Side-chain swaps in a minibinder against an anti-sigma factor antagonist

The target was an anti-sigma factor antagonist from Streptomycetaceae.

Target sequence: MDRQTADSTNRGRLQVTARTEGRSEVVTAAGELDHHTADLLRVPLDEALEQGRSRLVIDCSRLEFCDSTGLNVLLGARLKADAAGGGVHLAGMLPVVARVFEITGADAVFTVHESLEEALAD

Starting binder sequence: SSDEEEKEKFISDILDLIDIYYNSAMKFVGTLDSEYALEFILDLAKFTRGQAEKILGKYSEELNERAKEAIKKLDELIKKAEERIEEVRRKKKQ

In silico complex, binder last:
Amino acid sequence: MDRQTADSTNRGRLQVTARTEGRSEVVTAAGELDHHTADLLRVPLDEALEQGRSRLVIDCSRLEFCDSTGLNVLLGARLKADAAGGGVHLAGMLPVVARVFEITGADAVFTVHESLEEALAD
Amino acid sequence: SSDEEEKEKFISDILDLIDIYYNSAMKFVGTLDSEYALEFILDLAKFTRGQAEKILGKYSEELNERAKEAIKKLDELIKKAEERIEEVRRKKKQ
């Protein structure tokens, strides 16, 4: 099936791709996650959960910015994944994003890994 | 039924997350000088307050009382964050 590589209205802000890797759904978020881009991440996470894929791994290694709307997308996915018997794993957070996660206690709410490799090995 | 138990557990999990957020944010809000971080706290507090409001009166009395307490806590946090943002903005103008 030919997927559109990226939504042209969101080029240069946030790029989201998804793939199945073993028992995990890997969703890569690159760029800026904010009020304008949050649905680009929320939709594929919701679709994975609706299809029964409840172990979600978010590759954050190129996520350069996250506002409170972005955090709310991740928290919503966590709650839904937990309810389905799975969970949300975050991999490779950059310092600026990790700081606001620390301030809000979000780093204690997710399973956080230093790398995608570690998240997939878990 | 198991559906009702699962729904009540989901709501309880939401309230647990709100408690985690409140407790952590209150540790930092008084000393943060970053307008970005303070606005992050404020926006999240307003959103999660709205989530707690949606719980009121819909579930067990225990969850209803937890939602009321969450709203009270989040109102405190919102007020503090707004005060801190004003303080930070005022200092930048000096």

All structures and binding effects described here were computed, and none was measured.

The first step put histidine in place of the binder's Phe28, in helix 1, and was predicted to impair binding greatly. Both rings rested against target Ile103, but with histidine, binder Leu17 and Ile20 lost contacts while Asp43 and Leu44 gained some. A polar ring probably suited the hydrophobic isoleucine less well. The starting design remained the baseline, the best design so far and the parent of each new variant.

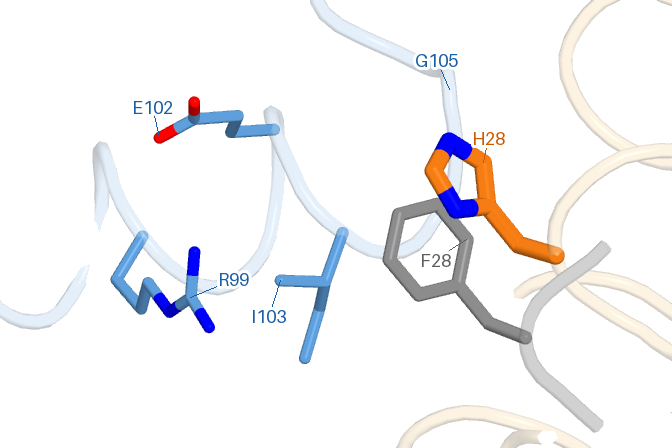
Histidine (orange) in place of Phe28 (gray), with target Arg99, Glu102, Ile103 and Gly105 in blue. These views use one predicted model apiece and draw its polar contacts as dashes; the description keeps to bonds found in a majority of the models.

Valine in place of Ser24, together with isoleucine in place of Leu44, was predicted to destabilize the complex severely. The serine had hydrogen-bonded to the target backbone at Glu102, Ile103 and Gly105, and the leucine had touched target Thr104. No reliable bound arrangement emerged, and the pair was dropped. Valine lacks serine's hydroxyl, but either swap could have been responsible.

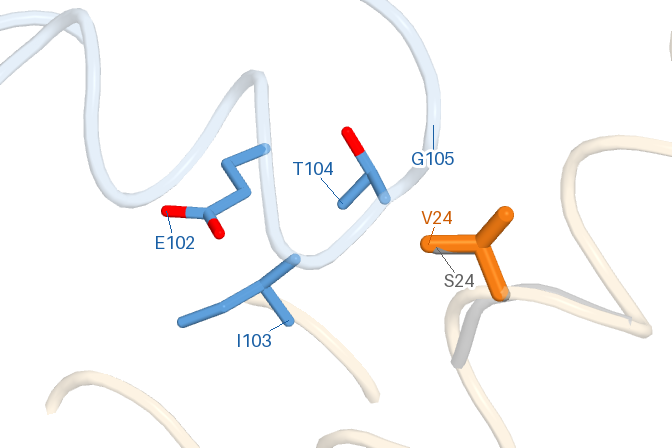
Valine in place of Ser24, overlaid on the baseline pose, with target Glu102 through Gly105.

With phenylalanine in place of Tyr21, in helix 1, the design was predicted to bind far more tightly and became the baseline. Either ring lay against target Thr104, so the contacts did not explain the gain. Possibly the tyrosine had buried its hydroxyl without a hydrogen-bond partner, a cost that phenylalanine avoids.

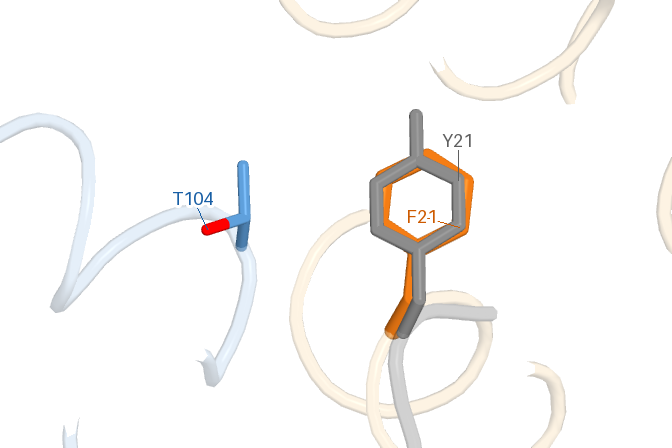
Phenylalanine in place of Tyr21, with target Thr104.

Glycine in place of Phe28 and leucine in place of Phe40 were together expected to hurt badly. Phe28 had covered target Glu102 and Ile103, while Phe40, in helix 2, had spanned target Asp67, Ser68, Leu71, Val100 and Thr104. The variant could not be placed with confidence and was discarded. Both swaps removed nonpolar surface, and glycine may also have loosened helix 1.

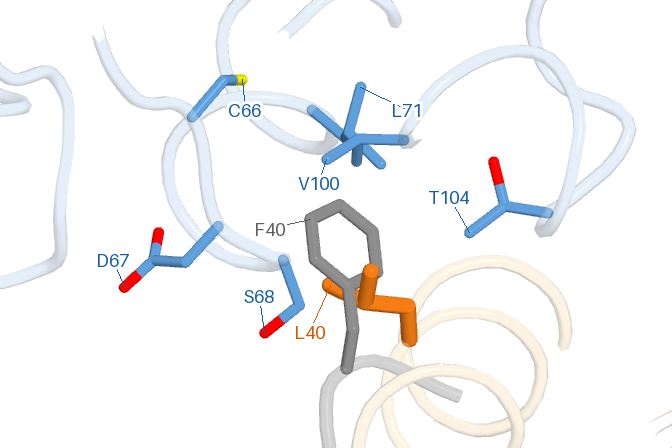
Leucine in place of Phe40, with target Asp67, Ser68, Leu71, Val100 and Thr104.

Lysine in place of Tyr36, in helix 2, was predicted to be strongly deleterious and was not kept. The tyrosine had nestled against target Phe65 and Val100 and hydrogen-bonded to the backbone of target Cys66. With lysine the binding mode became uncertain, perhaps because a flexible, charged chain could not stand in for a flat ring bearing a hydroxyl.

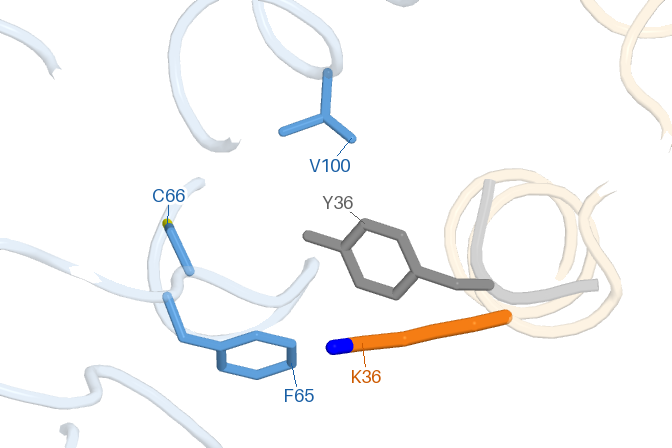
Lysine in place of Tyr36, overlaid on the baseline pose, with target Phe65, Cys66 and Val100.

The next step, histidine in place of Phe21, gave a design predicted to bind much more weakly. The phenyl ring had leaned on target Thr104, whereas the variant found no convincing fit. As with tyrosine, a polar group on the ring seemed unwelcome here, and Phe21 stayed.

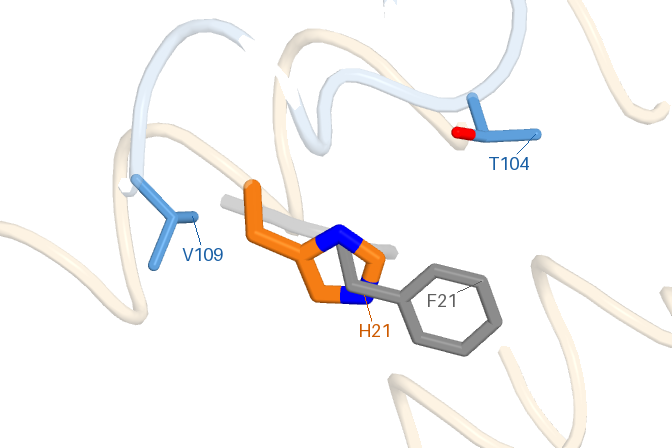
Histidine in place of Phe21, with target Thr104 and Val109.

Glutamate in place of Ile20, in helix 1, was predicted to impair binding sharply. Isoleucine had sat against target Gly105 and Val109, neither of which offers a compensating charge. The modelled complex became unreliable, plausibly because burying a carboxylate there was costly, and the swap was rejected.

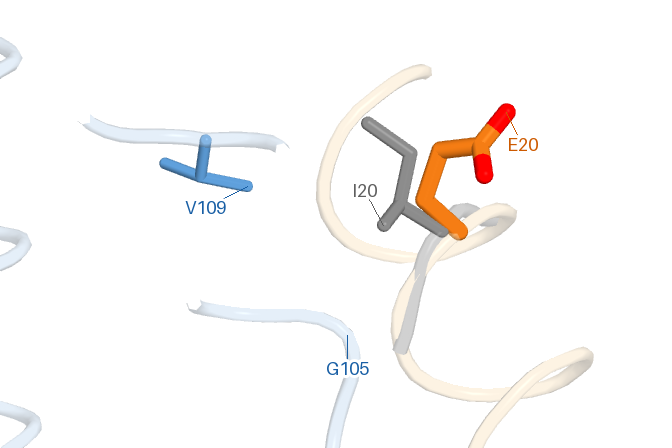
Glutamate in place of Ile20, overlaid on the baseline pose, with target Gly105 and Val109.

Glutamine in place of Leu44, in helix 2, was predicted to stabilize the complex and joined the baseline. Where leucine had touched target Thr104, glutamine lay along target Leu71 and hydrogen-bonded to target Asn72. The benefit probably came from a side chain able to pack with its stem while pairing its amide with a polar neighbor.

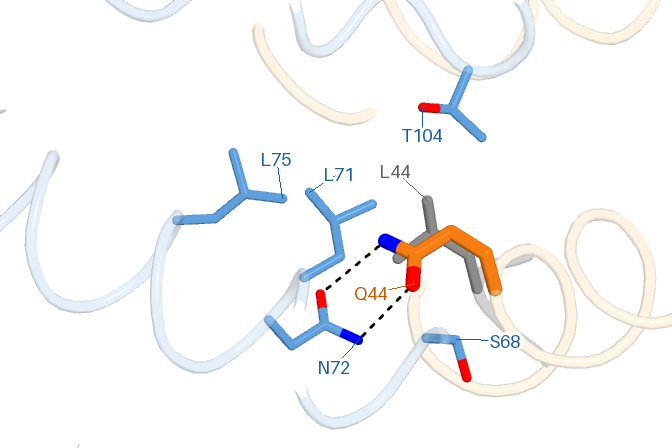
Glutamine in place of Leu44, with target Leu71, Asn72 and Thr104.

Tryptophan in place of Leu17, in helix 1, was predicted to be neutral. Leucine had met target Leu79 and Val109. The larger ring kept Val109 and reached target Leu71, Leu75, Thr104 and Ala106, while binder Ile14 took up the contact with Leu79. Wider contact brought no evident advantage, so Leu17 stayed.

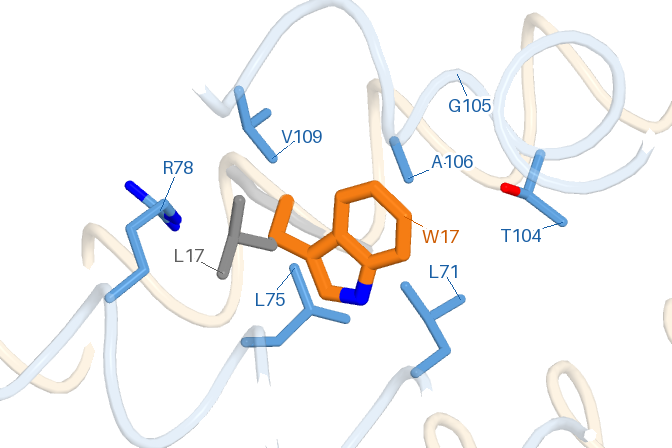
Tryptophan in place of Leu17, with target Leu71, Leu75, Thr104, Ala106 and Val109.

Threonine in place of Phe21 was expected to hurt greatly and was set aside. The short side chain only grazed target Thr104, where the ring had packed, and binder Phe28 lost its contact with target Glu102. Position 21 appeared to need reach as well as nonpolar character.

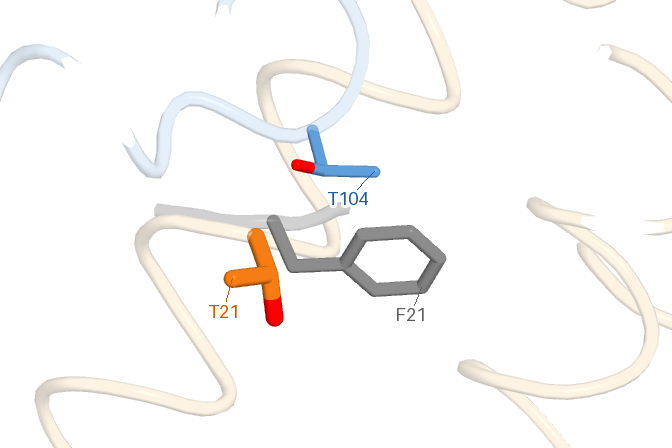
Threonine in place of Phe21, with target Thr104.

A step combining glycine in place of Leu17 with glutamate in place of Gln44 was predicted to be highly deleterious. The old side chains had engaged target Leu79 and Val109, and Leu71 and Asn72, respectively; the variant had no well-defined position on the target. Lost packing, a more flexible helix or the new charge could each have contributed. Neither swap was kept.

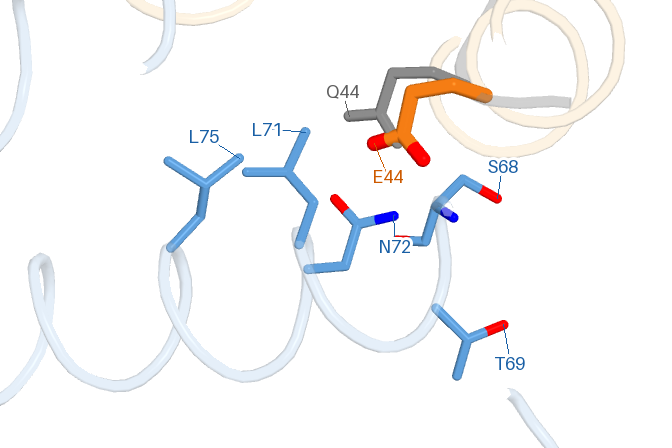
Glutamate in place of Gln44, overlaid on the baseline pose, with target Ser68, Leu71 and Asn72.

Isoleucine in place of Gln44 was predicted to destabilize the complex greatly, so glutamine remained. No dependable arrangement was found, and isoleucine could not have supplied the hydrogen bond to target Asn72. Yet leucine had managed without that bond, suggesting that branching close to the backbone also fitted poorly. Isoleucine might therefore have accounted for the earlier result with Val24.

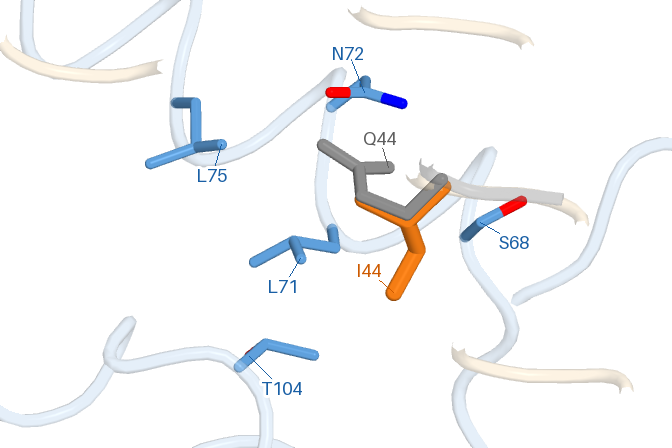
Isoleucine in place of Gln44, overlaid on the baseline pose, with target Leu71, Asn72 and Thr104.

Glutamate in place of Ala37 and valine in place of Ile41, both in helix 2, were together predicted to improve binding, and both entered the baseline. Alanine had scarcely reached target Ile103; glutamate packed against it and formed a salt bridge with target Arg99. Valine largely gave up the contact that Ile41 had made with Ile103. The charge pair was a plausible source of the gain, but neither swap was tested alone.

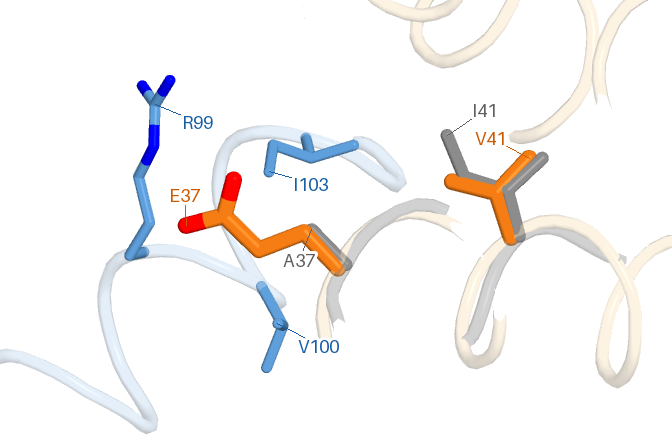
Glutamate in place of Ala37 and valine in place of Ile41, with target Arg99, Val100 and Ile103.

Isoleucine in place of Asp13, in helix 1, was expected neither to help nor to hurt. Each side chain merely brushed target Leu79, so the position was probably too peripheral for added hydrophobicity to matter. Aspartate was retained.

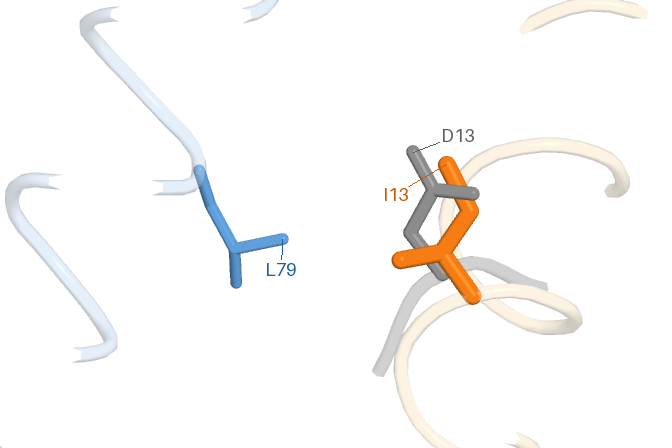
Isoleucine in place of Asp13, with target Leu79.

With histidine in place of Phe10, early in helix 1, the design was predicted to bind about as tightly as before. Packing against target Leu79 dwindled to a glancing touch, which suggested that this contact contributed little. The baseline stood.

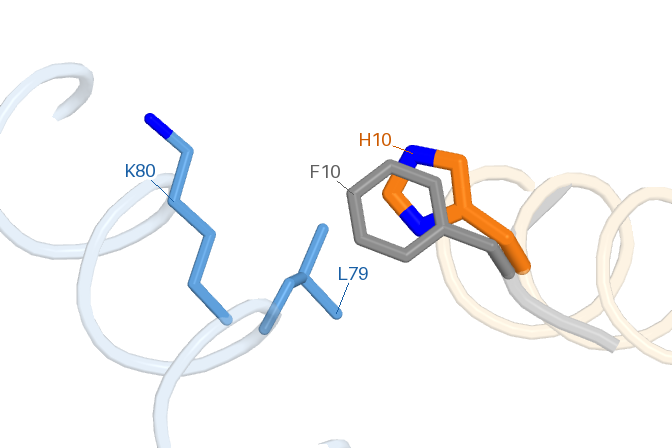
Histidine in place of Phe10, with target Leu79 and Lys80.

Proline in place of Leu17, paired with arginine in place of Tyr36, was predicted to impair binding and was not adopted. Proline left target Leu79 and only skimmed Arg78 and Val109, while arginine made no lasting contact to replace those with target Phe65, Cys66 and Val100. Binder Phe10 and Ile14 gained packing, but Ser24 lost its packing against target Thr104. Helix distortion and the missing ring were both possible causes.

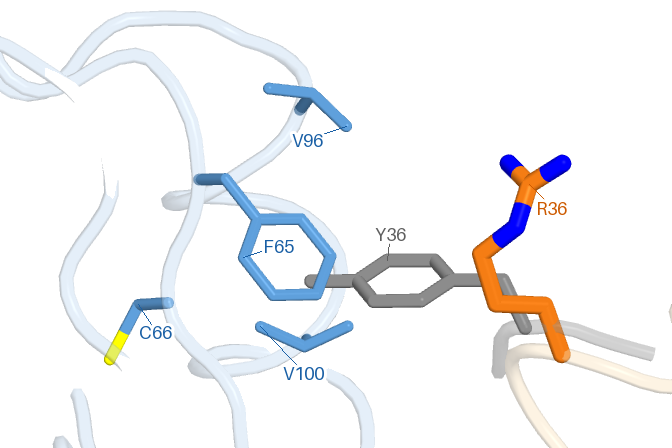
Arginine in place of Tyr36, with target Phe65, Cys66, Val96 and Val100.

Leucine in place of Phe40, this time alone, was predicted to be neutral and was not carried forward. Leucine retained target Asp67, Ser68, Val100 and Thr104 but missed Leu71. Nearby, binder Ser24 and Tyr36 lost some packing and Glu37 gained some. A smaller hydrophobic residue apparently sufficed, which pointed to Gly28 as the liability in the earlier pair, although the baseline had since changed.

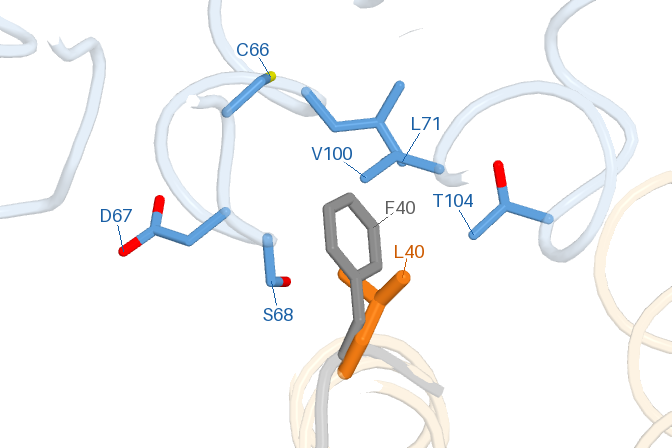
Leucine in place of Phe40, with target Asp67, Ser68, Leu71, Val100 and Thr104.

A variant with proline in place of Phe21 and arginine in place of Leu32 was predicted to bind far more weakly and was dropped. Phe21 had contacted target Thr104, and Leu32, in the binder's loop, had contacted target Ile103. The new complex was too uncertain to interpret. Proline may have disrupted helix 1, or arginine may have brought charge onto a nonpolar patch.

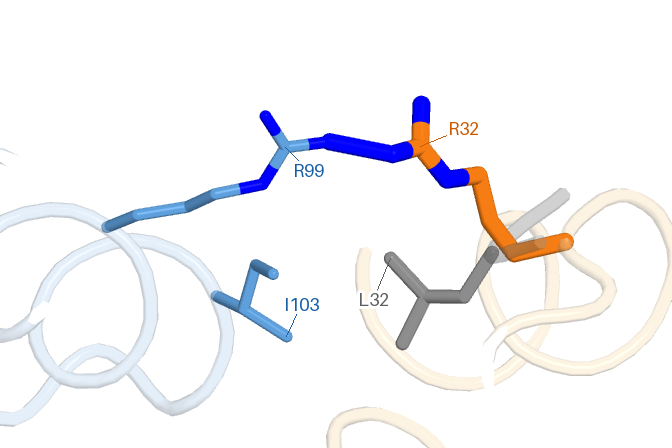
Arginine in place of Leu32, with target Arg99 and Ile103.

Isoleucine in place of Leu32 was predicted to leave binding essentially unchanged, and leucine stayed. Both isomers rested on target Ile103, and binder Glu37 added packing against target Arg99. The loop seemed able to accommodate either hydrophobic shape.

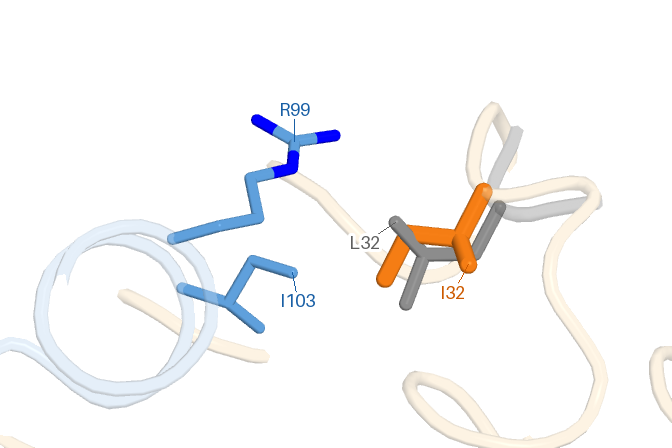
Isoleucine in place of Leu32, with target Arg99 and Ile103.

The best design overall carried Phe21, Glu37, Val41 and Gln44. It was predicted to bind far more tightly than the start, through a confidently modelled interface.

Final binder sequence: SSDEEEKEKFISDILDLIDIFYNSAMKFVGTLDSEYELEFVLDQAKFTRGQAEKILGKYSEELNERAKEAIKKLDELIKKAEERIEEVRRKKKQ

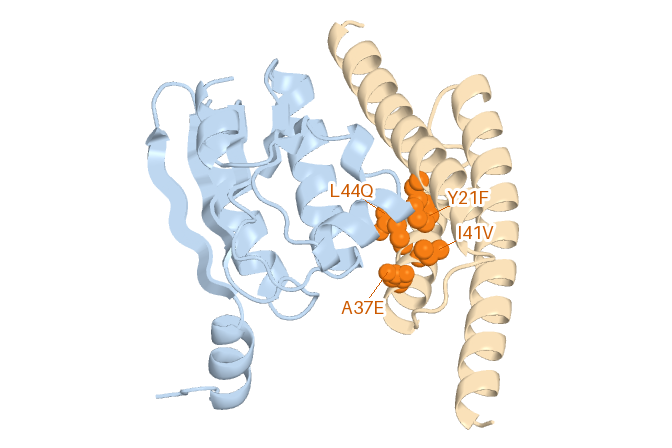
The final complex, with the target pale blue, the binder pale orange and the side chains that differ from the start as orange spheres.

The predictions favored a binder that surrounded target Ile103 and Thr104 with nonpolar side chains: phenylalanine at 21 and 28, leucine or isoleucine at 32, and phenylalanine or leucine at 40. Flanking these, binder Ile20 covered target Gly105 and Val109, and binder Tyr36 covered target Phe65 and Val100. Polar residues fitted where they had partners, as with Gln44 beside target Asn72. The same probably held for Ser24 against the target backbone and Glu37 beside target Arg99, though neither was varied alone.

Binder positions 10 and 13 tolerated the swaps tried, and 17 accepted a larger hydrophobic residue without benefit. The predictions disfavored polar or small residues at 21 and 28, negative charge at 20, positive charge in place of the ring at 36, and isoleucine at 44. Every variant with a new glycine or proline in helix 1 was also predicted to bind more weakly, although each carried a second swap.